User: The target is proteasome assembly chaperone 3 from Entamoeba.

Target sequence: MEVKYQQIKHLNKKYLIQMIILEKEIIVVIQYKNSNELNGLSLSQKTVEQLPSTTQLYGDVLDSESQSLSQLFSMKLKKRVTVSCNVTFDMFDDSKAFVSSQILQFLS

Starting minibinder: SYLRELIRYLRELIRIGKRDLAKAEEKKREAEEAGDKEDAEYYDDMVDILQNQIPISKVLLAAVEKAAAS

Predicted complex (target, then binder):
């Protein structure tokens, strides 16, 4: 088990990232500094088909950030990935794309 | 059996998280006393991550245990 801690600064926001690297899977936790919110938790894994299989383990049915990031990371890393995304990305800026690309770079 | 392995990893993660939190708090204090503002901020961020990771891991563990029991 390897645990990595990173911070990402973008557009005057600080994101705290925890990455837990296991033999067959990765867990990613994304949060704001000084926040104790737990918005969601979703797991995605490879299938024989093009899209990964996704299971929501915790959170409101409308919480999509954990779900979408788990799908993205699972496809890019070709691994089983569980994500707890406890931030809300603004759909009118590039924060989600920036933060997700930085996380993928740290995991490469 | 996959869910049982995840349960074991999460229990170990909680235990290691508590240990690493104590280390990060010690490192933060040492950096503050040395006047190293950059290290103090780094370890303060680690303390914040670990303080939230432990309860998040507990919620995840409970969810996985429920899924394994069905």
């Amino acid at each position: 088990m390897e645990v990595k801690y990173q911070q990402i600064k973008h557009l005057n926001k600080k994101y705290l990232i925890q990455m837990i690297i296991l033999e067959k899977e990765i867990i990613v936790v994304i949060q704001y500094k000084n926040s104790n919110e737990l918005n969601g938790l979703s797991l995605s894994q490879k299938t024989v088909e093009q899209l990964p299989s996704t299971t929501q383990l915790y959170g409101d049915v409308l919480d999509s950030e954990s779900q979408s990031l788990s799908q993205l990371f699972s496809m890019k890393l070709k691994k089983r990935v569980t994500v707890s995304c406890n931030v809300t990305f603004d759909m009118f800026d590039d924060s989600k794309a920036f933060v997700s690309s930085q996380i993928l770079q740290f995991l490469s | 059996s996959y869910l049982r392995e995840l349960i074991r990893y999460l229990r170990e993660l909680i235990r290691i998280g508590k240990r690493d939190l104590a280390k990060a708090e010690e490192k933060k204090r040492e950096a503050e006393e040395a006047g190293d503002k950059e290290d103090a901020e780094y370890y303060d961020d680690m303390v914040d991550i670990l303080q939230n990771q432990i309860p998040i891991s507990k919620v995840l563990l409970a969810a996985v245990e429920k899924a394994a029991a069905s």

Advisor: All structures and effects on binding described here are computed predictions, not measurements.

User: What does the first step, D45W with I49L in the binder's second helix, do?

Advisor: Predicted binding is weaker. In the starting design, Asp45 forms salt bridges with the target's Lys14 and Lys33, while Ile49 rests against its Tyr5, Leu16 and Gln18. The variant cannot be placed reliably, so its contacts are unknown. Trading a charge for a bulky ring may hurt, but neither edit is tested alone.

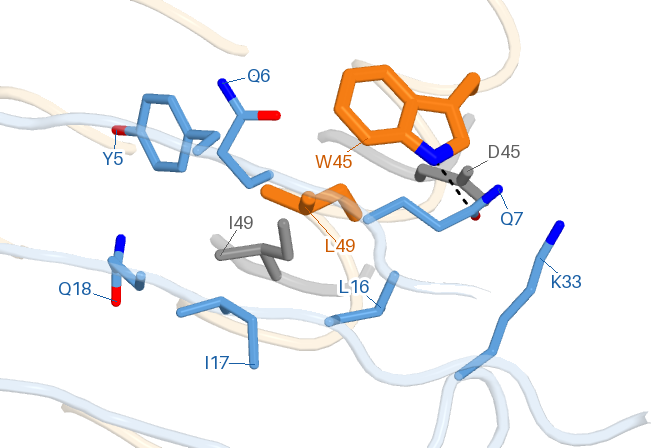
D45W and I49L near target Tyr5, Leu16, Gln18 and Lys33, with old side chains gray, new ones orange and target residues blue. Throughout, dashed lines are the polar contacts of just the one model drawn; a bond that most other predictions lack is treated as absent in the text.

User: What about E41S with L60V, on the same helix?

Advisor: Predicted affinity is lower. Serine cannot keep Glu41's salt bridge to target Lys14, and valine has less reach than Leu60, which touches target Leu41. Either loss could matter, but the model gives no dependable arrangement to inspect.

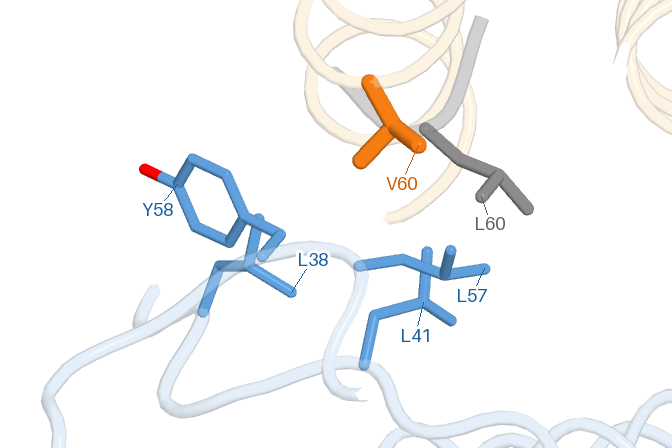
L60V with target Leu38, Leu41, Leu57 and Tyr58.

User: And D44N with D48N?

Advisor: The pair weakens predicted binding. Both second-helix aspartates pair with target Lys33, and Asp48 also hydrogen-bonds to the backbone of target Asn34. Asparagine preserves their size without their charge, so reduced attraction to the lysine is a plausible cause, though the variant's position is uncertain.

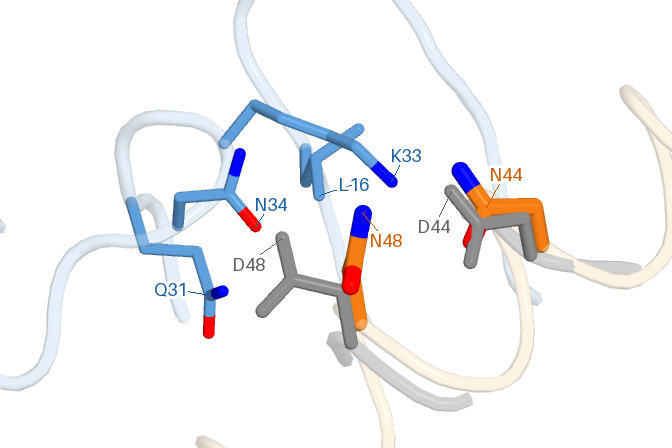
D44N and D48N, laid onto the earlier design's pose, beside target Leu16, Lys33 and Asn34.

User: How does I49M fare?

Advisor: Predicted affinity is about the same, so the starting design remains the incumbent. The flexible methionine keeps isoleucine's packing against target Tyr5 and Leu16 but loses Gln18. Elsewhere, binder Tyr9 gains a hydrogen bond to target Glu25 while binder Asp45 loses some packing, and these shifts may cancel.

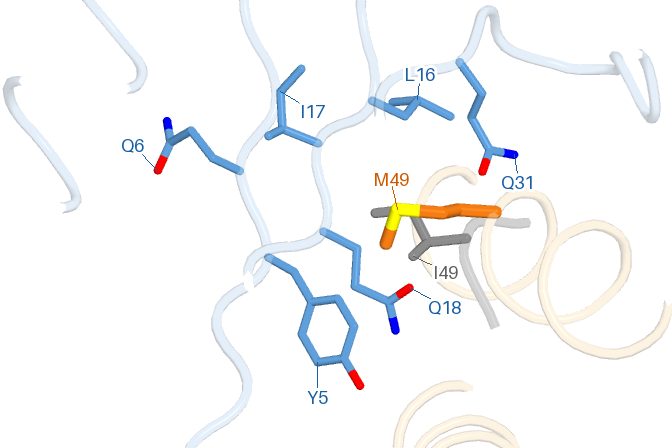
I49M among target Tyr5, Leu16 and Gln18.

User: What happens with Y9W, in the first helix?

Advisor: Predicted binding is essentially unchanged. Tryptophan lies against the target's Met1 and Leu22, just as tyrosine does. Either aromatic ring seems able to cover this nonpolar patch, and the larger one finds no new partner.

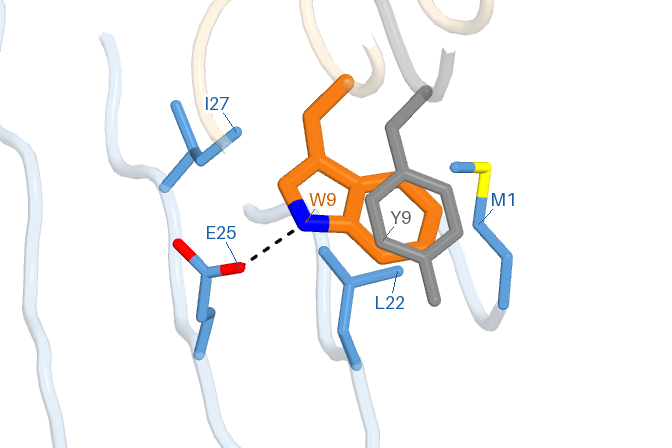
Y9W with target Met1, Leu22, Glu25 and Ile27.

User: What about L6M in the first helix with D48K in the second?

Advisor: This step lowers predicted affinity. Binder Leu6 only grazes target Ile27, whereas Asp48 has a salt bridge to target Lys33. Putting a positive charge there could repel that lysine. This is an inference, since the complex is not reliably modelled and the methionine may contribute.

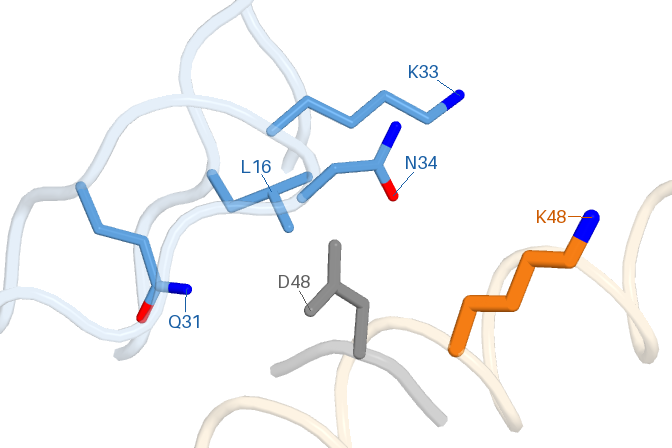
D48K beside target Leu16, Gln31, Lys33 and Asn34.

User: And D45W paired with N52K?

Advisor: Predicted binding is weaker, with no trustworthy placement of the binder. The edits remove the acid that pairs with target Lys14 and Lys33, and the asparagine that bonds to the backbone of target Ser35. Both make the second helix less negative near those lysines, which may be unfavorable.

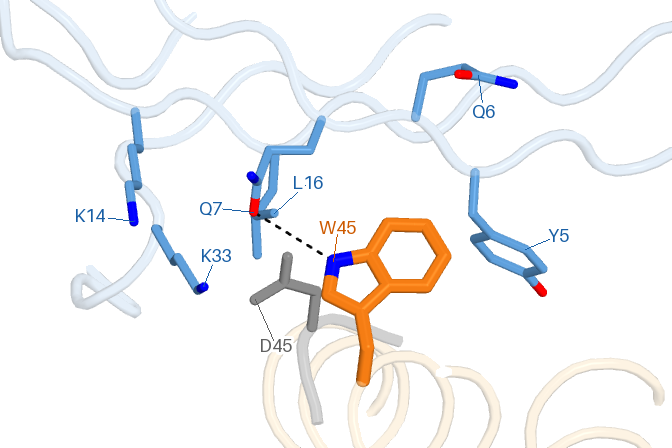
D45W near target Gln7, Lys14, Leu16 and Lys33.

User: What does I56L do, further along the second helix?

Advisor: Predicted affinity is much higher, and this design becomes the incumbent. Ile56 leans on target Leu38, while Leu56 meets target Gln31 and Asn36. Moving the side chain's branch away from the backbone may let the helix settle differently. Distant contacts change too: binder Tyr2 gains target Leu57 and Thr82, and binder Tyr9 gains target Ile27. The salt bridges from binder Glu41 and Asp44 disappear, so they seem dispensable in this arrangement.

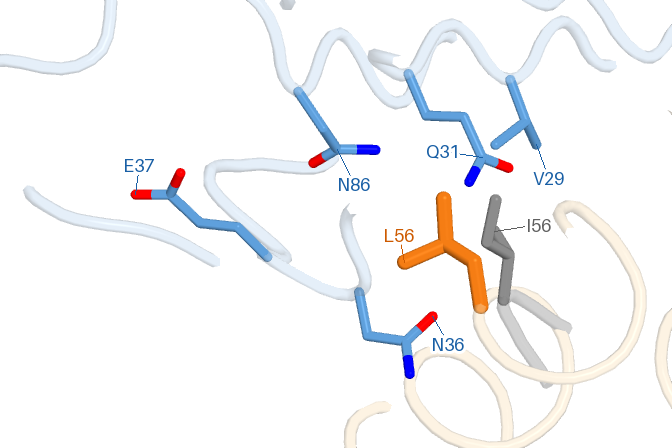
I56L, with the old binder laid onto the new pose, near target Val29, Gln31 and Asn36.

User: With Leu56 in place, what about V59K?

Advisor: Predicted binding is much stronger, and the incumbent now carries both edits. Valine only packs against target Leu38. Lysine keeps that contact and adds a hydrogen bond to the backbone of target Asn36, while binder Leu56 gains a backbone hydrogen bond with the same residue. A long chain with a polar tip appears well suited to securing this target loop.

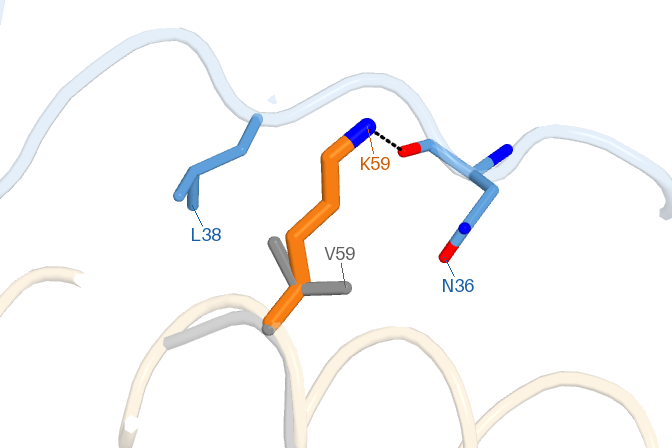
V59K with target Asn36 and Leu38.

User: How does Q53R, also in the second helix, compare?

Advisor: It gives lower predicted affinity. Gln53 packs against target Leu16 and Gln18 and makes backbone-mediated hydrogen bonds with Ile17 and Gln18. Arginine retains these and also reaches target Tyr5 and Gln6. However, binder Tyr2 loses its bond to target Glu25, and binder Asp48 its bridge to target Lys33. The larger, charged residue may disturb the wider fit.

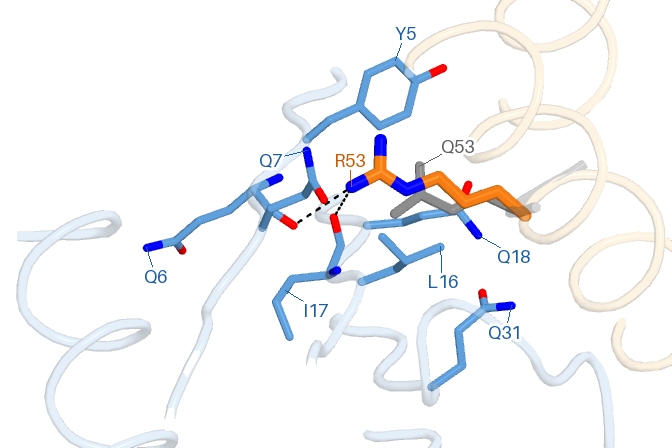
Q53R among target Tyr5, Gln6, Leu16, Ile17 and Gln18.

User: And L50W, about a turn earlier?

Advisor: Predicted binding weakens. Both leucine and tryptophan rest on target Tyr5, but in the variant binder Asp20 loses its hold on that ring and binder Tyr2 loses its bond to target Glu25. Crowding by the large indole is possible, though other contacts form and the cause is unclear.

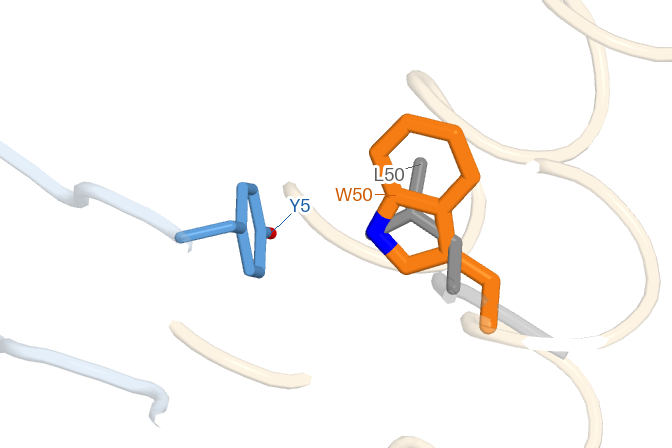
L50W beside target Tyr5.

User: What comes of G17D in the first helix together with L56Q?

Advisor: Predicted affinity is lower than the incumbent's. Gly17 hardly reaches target Tyr5, whereas aspartate packs against it and forms a hydrogen bond. Gln56 still meets target Gln31 and Asn36 and bonds to the backbone of Glu37, but gives up Leu38 and the backbone bond with Asn36. Stripping water from the new polar groups may cost more than their bonds return.

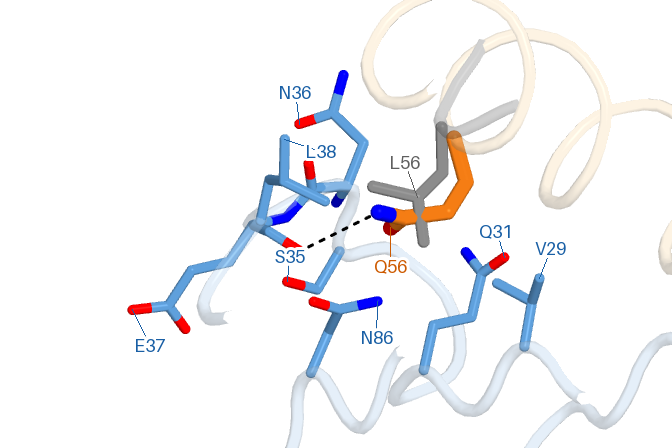
L56Q with target Gln31, Asn36, Glu37 and Leu38.

User: What about Y2E, at the start of the first helix, with L50F?

Advisor: Predicted binding stays about level. Tyr2 hydrogen-bonds to target Glu25 and Thr82 and lies against Leu43, Leu57 and Arg80. Glutamate replaces all this with a salt bridge to target Arg80, while Phe50 keeps leucine's contact with target Tyr5. Either the bridge or the phenylalanine might compensate for the lost tyrosine.

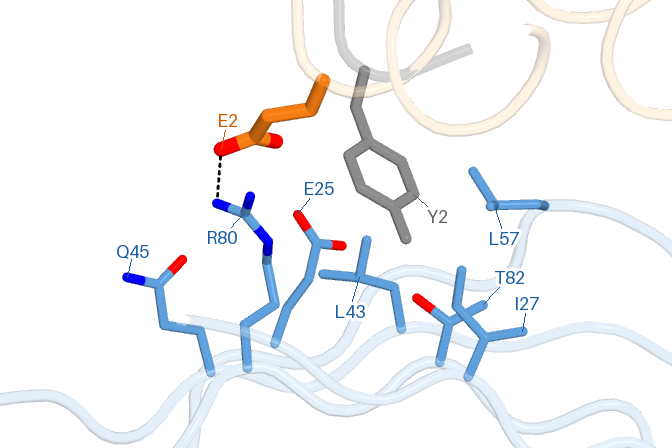
Y2E near target Glu25, Leu43, Leu57, Arg80 and Thr82.

User: What does L56S do by itself?

Advisor: There is little change in predicted affinity, and Leu56 stays. Serine gives up leucine's packing but hydrogen-bonds to target Gln31 and Asn36, and it preserves the backbone bond with Asn36. This suggests that fitting closely against the loop matters more here than being hydrophobic.

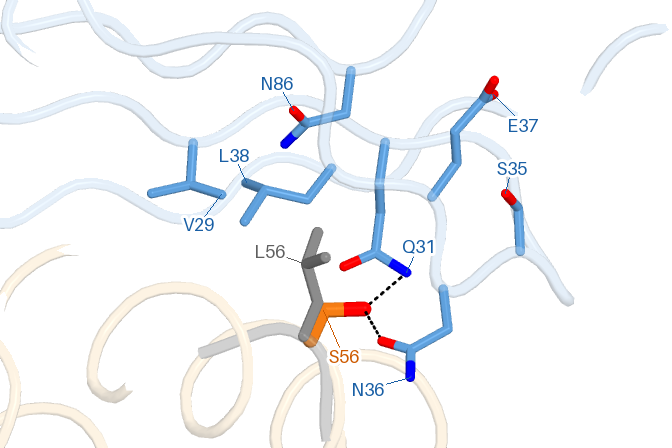
L56S with target Gln31, Asn36 and Leu38.

User: And Y2M combined with I49Y?

Advisor: Predicted binding is much weaker. Met2 still touches target Leu43 and Arg80 but loses Leu57 and tyrosine's hydrogen bonds, without the salt bridge that glutamate offers. Tyr49 presses on target Leu16, which isoleucine only brushes in the incumbent. Binder Ile16 and Asp20 also lose target Val3 and Tyr5, respectively. The first helix may be loosening, but the blame cannot be divided between the edits.

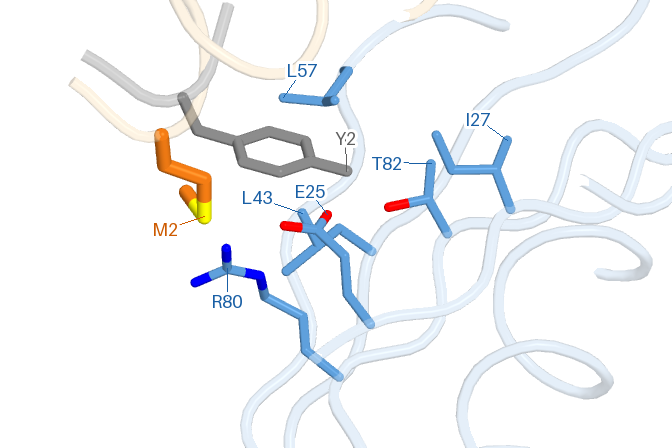
Y2M among target Glu25, Leu43, Leu57, Arg80 and Thr82.

User: How about D20T, in the first helix?

Advisor: Predicted affinity holds roughly steady. Asp20 packs against target Tyr5 and hydrogen-bonds to it, while threonine scarcely reaches it. That contact therefore seems to contribute little, and its loss alone probably does not explain the outcomes of L50W or of Y2M with I49Y.

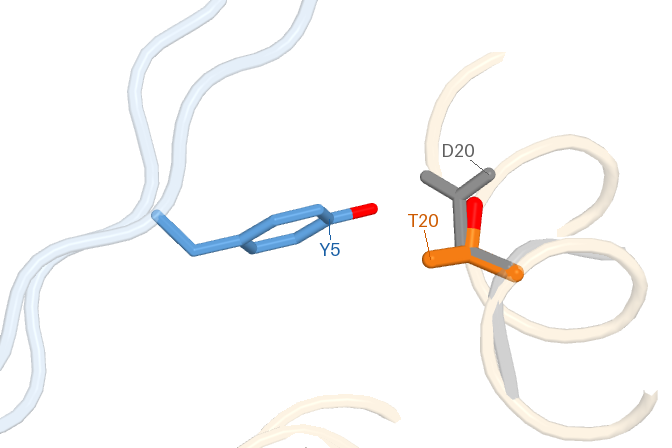
D20T next to target Tyr5.

User: What does N52L do in the second helix?

Advisor: It leaves predicted binding about the same. Leucine keeps the contacts with target Leu16 and Gln31, and exchanges asparagine's hydrogen bond to the backbone of target Asn34 for packing against Lys33. Binder Leu56 and Lys59 each lose a contact with the target loop, which may offset the added nonpolar contact.

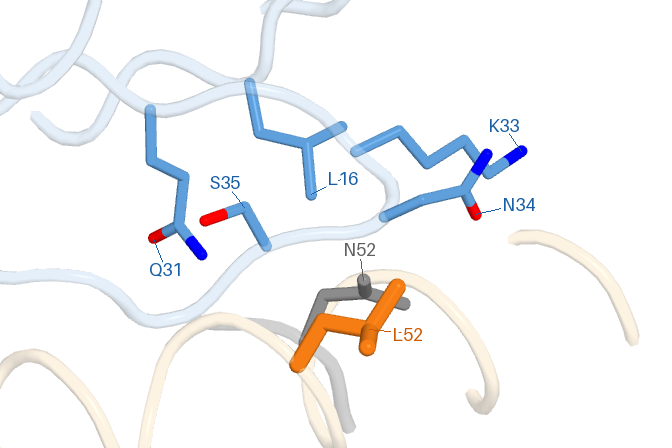
N52L beside target Leu16, Gln31, Lys33 and Asn34.

User: And L3Q with I16N, both in the first helix?

Advisor: Together they lower predicted affinity. Leu3 sits against target Leu57 and Ile16 against target Val3. Gln3 finds no lasting partner, and Asn16 only skims target Met1. Polar amides probably suit these greasy spots poorly, although either edit could account for the drop.

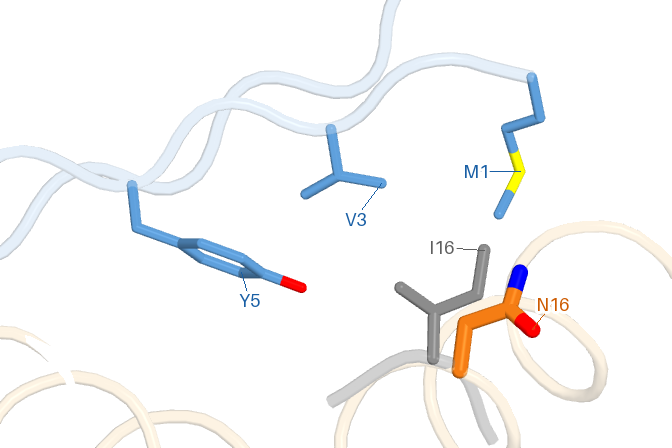
I16N near target Met1, Val3 and Tyr5.

User: What about I49M together with N52Q?

Advisor: Predicted affinity is higher, and both edits join the incumbent. Met49 packs against target Tyr5, Gln7 and Leu16, which isoleucine only brushes. Gln52 retains asparagine's contacts with target Leu16, Gln31 and Asn34. Binder Asp45 gains a hydrogen bond to target Gln7 and a salt bridge to Lys14, and binder Leu13 reaches target Gln18. Methionine may fill a gap, but it is neutral in the starting design, so the gain may depend on Gln52 or the earlier edits.

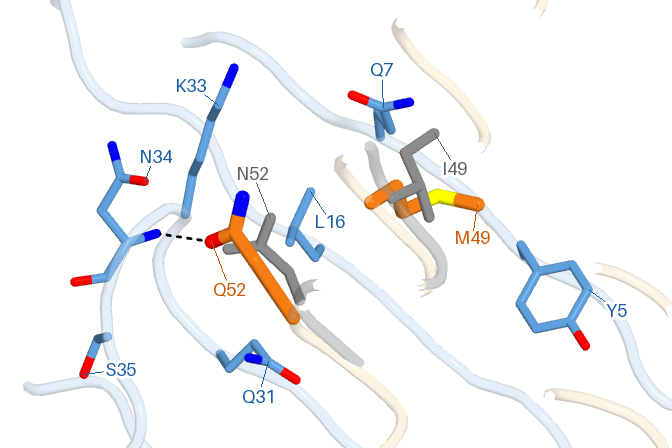
I49M and N52Q with target Tyr5, Gln7, Leu16, Gln31 and Asn34.

User: Which design is best overall?

Advisor: The incumbent carrying I49M, N52Q, I56L and V59K. Its predicted binding is much stronger than the starting design's, and its interface is modelled with confidence.

Final sequence: SYLRELIRYLRELIRIGKRDLAKAEEKKREAEEAGDKEDAEYYDDMVDMLQQQIPLSKKLLAAVEKAAAS

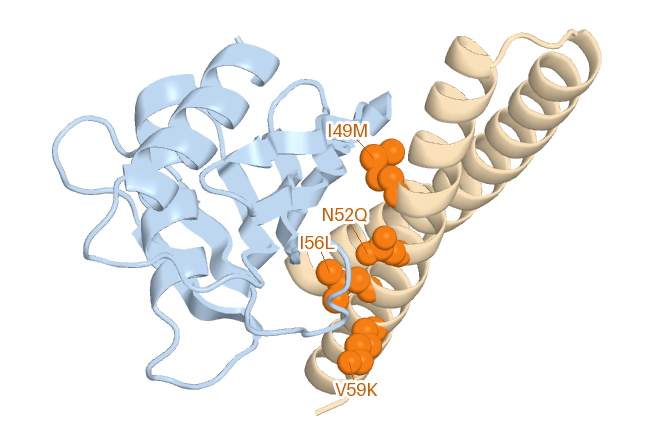
The whole final complex, with the target pale blue, the binder pale orange and side chains that differ from the start as orange spheres.

User: What does this target want from a binder?

Advisor: Most clearly, the predictions favor a second helix that fits closely against target Gln31 and the loop from Asn36 to Leu38. That means leucine at binder position 56, where serine does about as well, and lysine at 59 to reach the loop's backbone.

Over the target's central strands, they favor methionine at binder position 49 together with glutamine at 52, and glutamine over arginine at 53. Aspartates at 45 and 48 complement target Lys14 and Lys33. On the first helix, the favored design keeps nonpolar residues at 3, 13 and 16, an aromatic ring at 9 and a hydrogen-bonding tyrosine at 2, while position 20 appears tolerant.

The predictions argue against tryptophan at binder position 50. With less certainty, because the evidence comes from paired edits, they also disfavor removing the acids at 45 and 48, making 3 and 16 polar, and especially combining methionine at 2 with tyrosine at 49.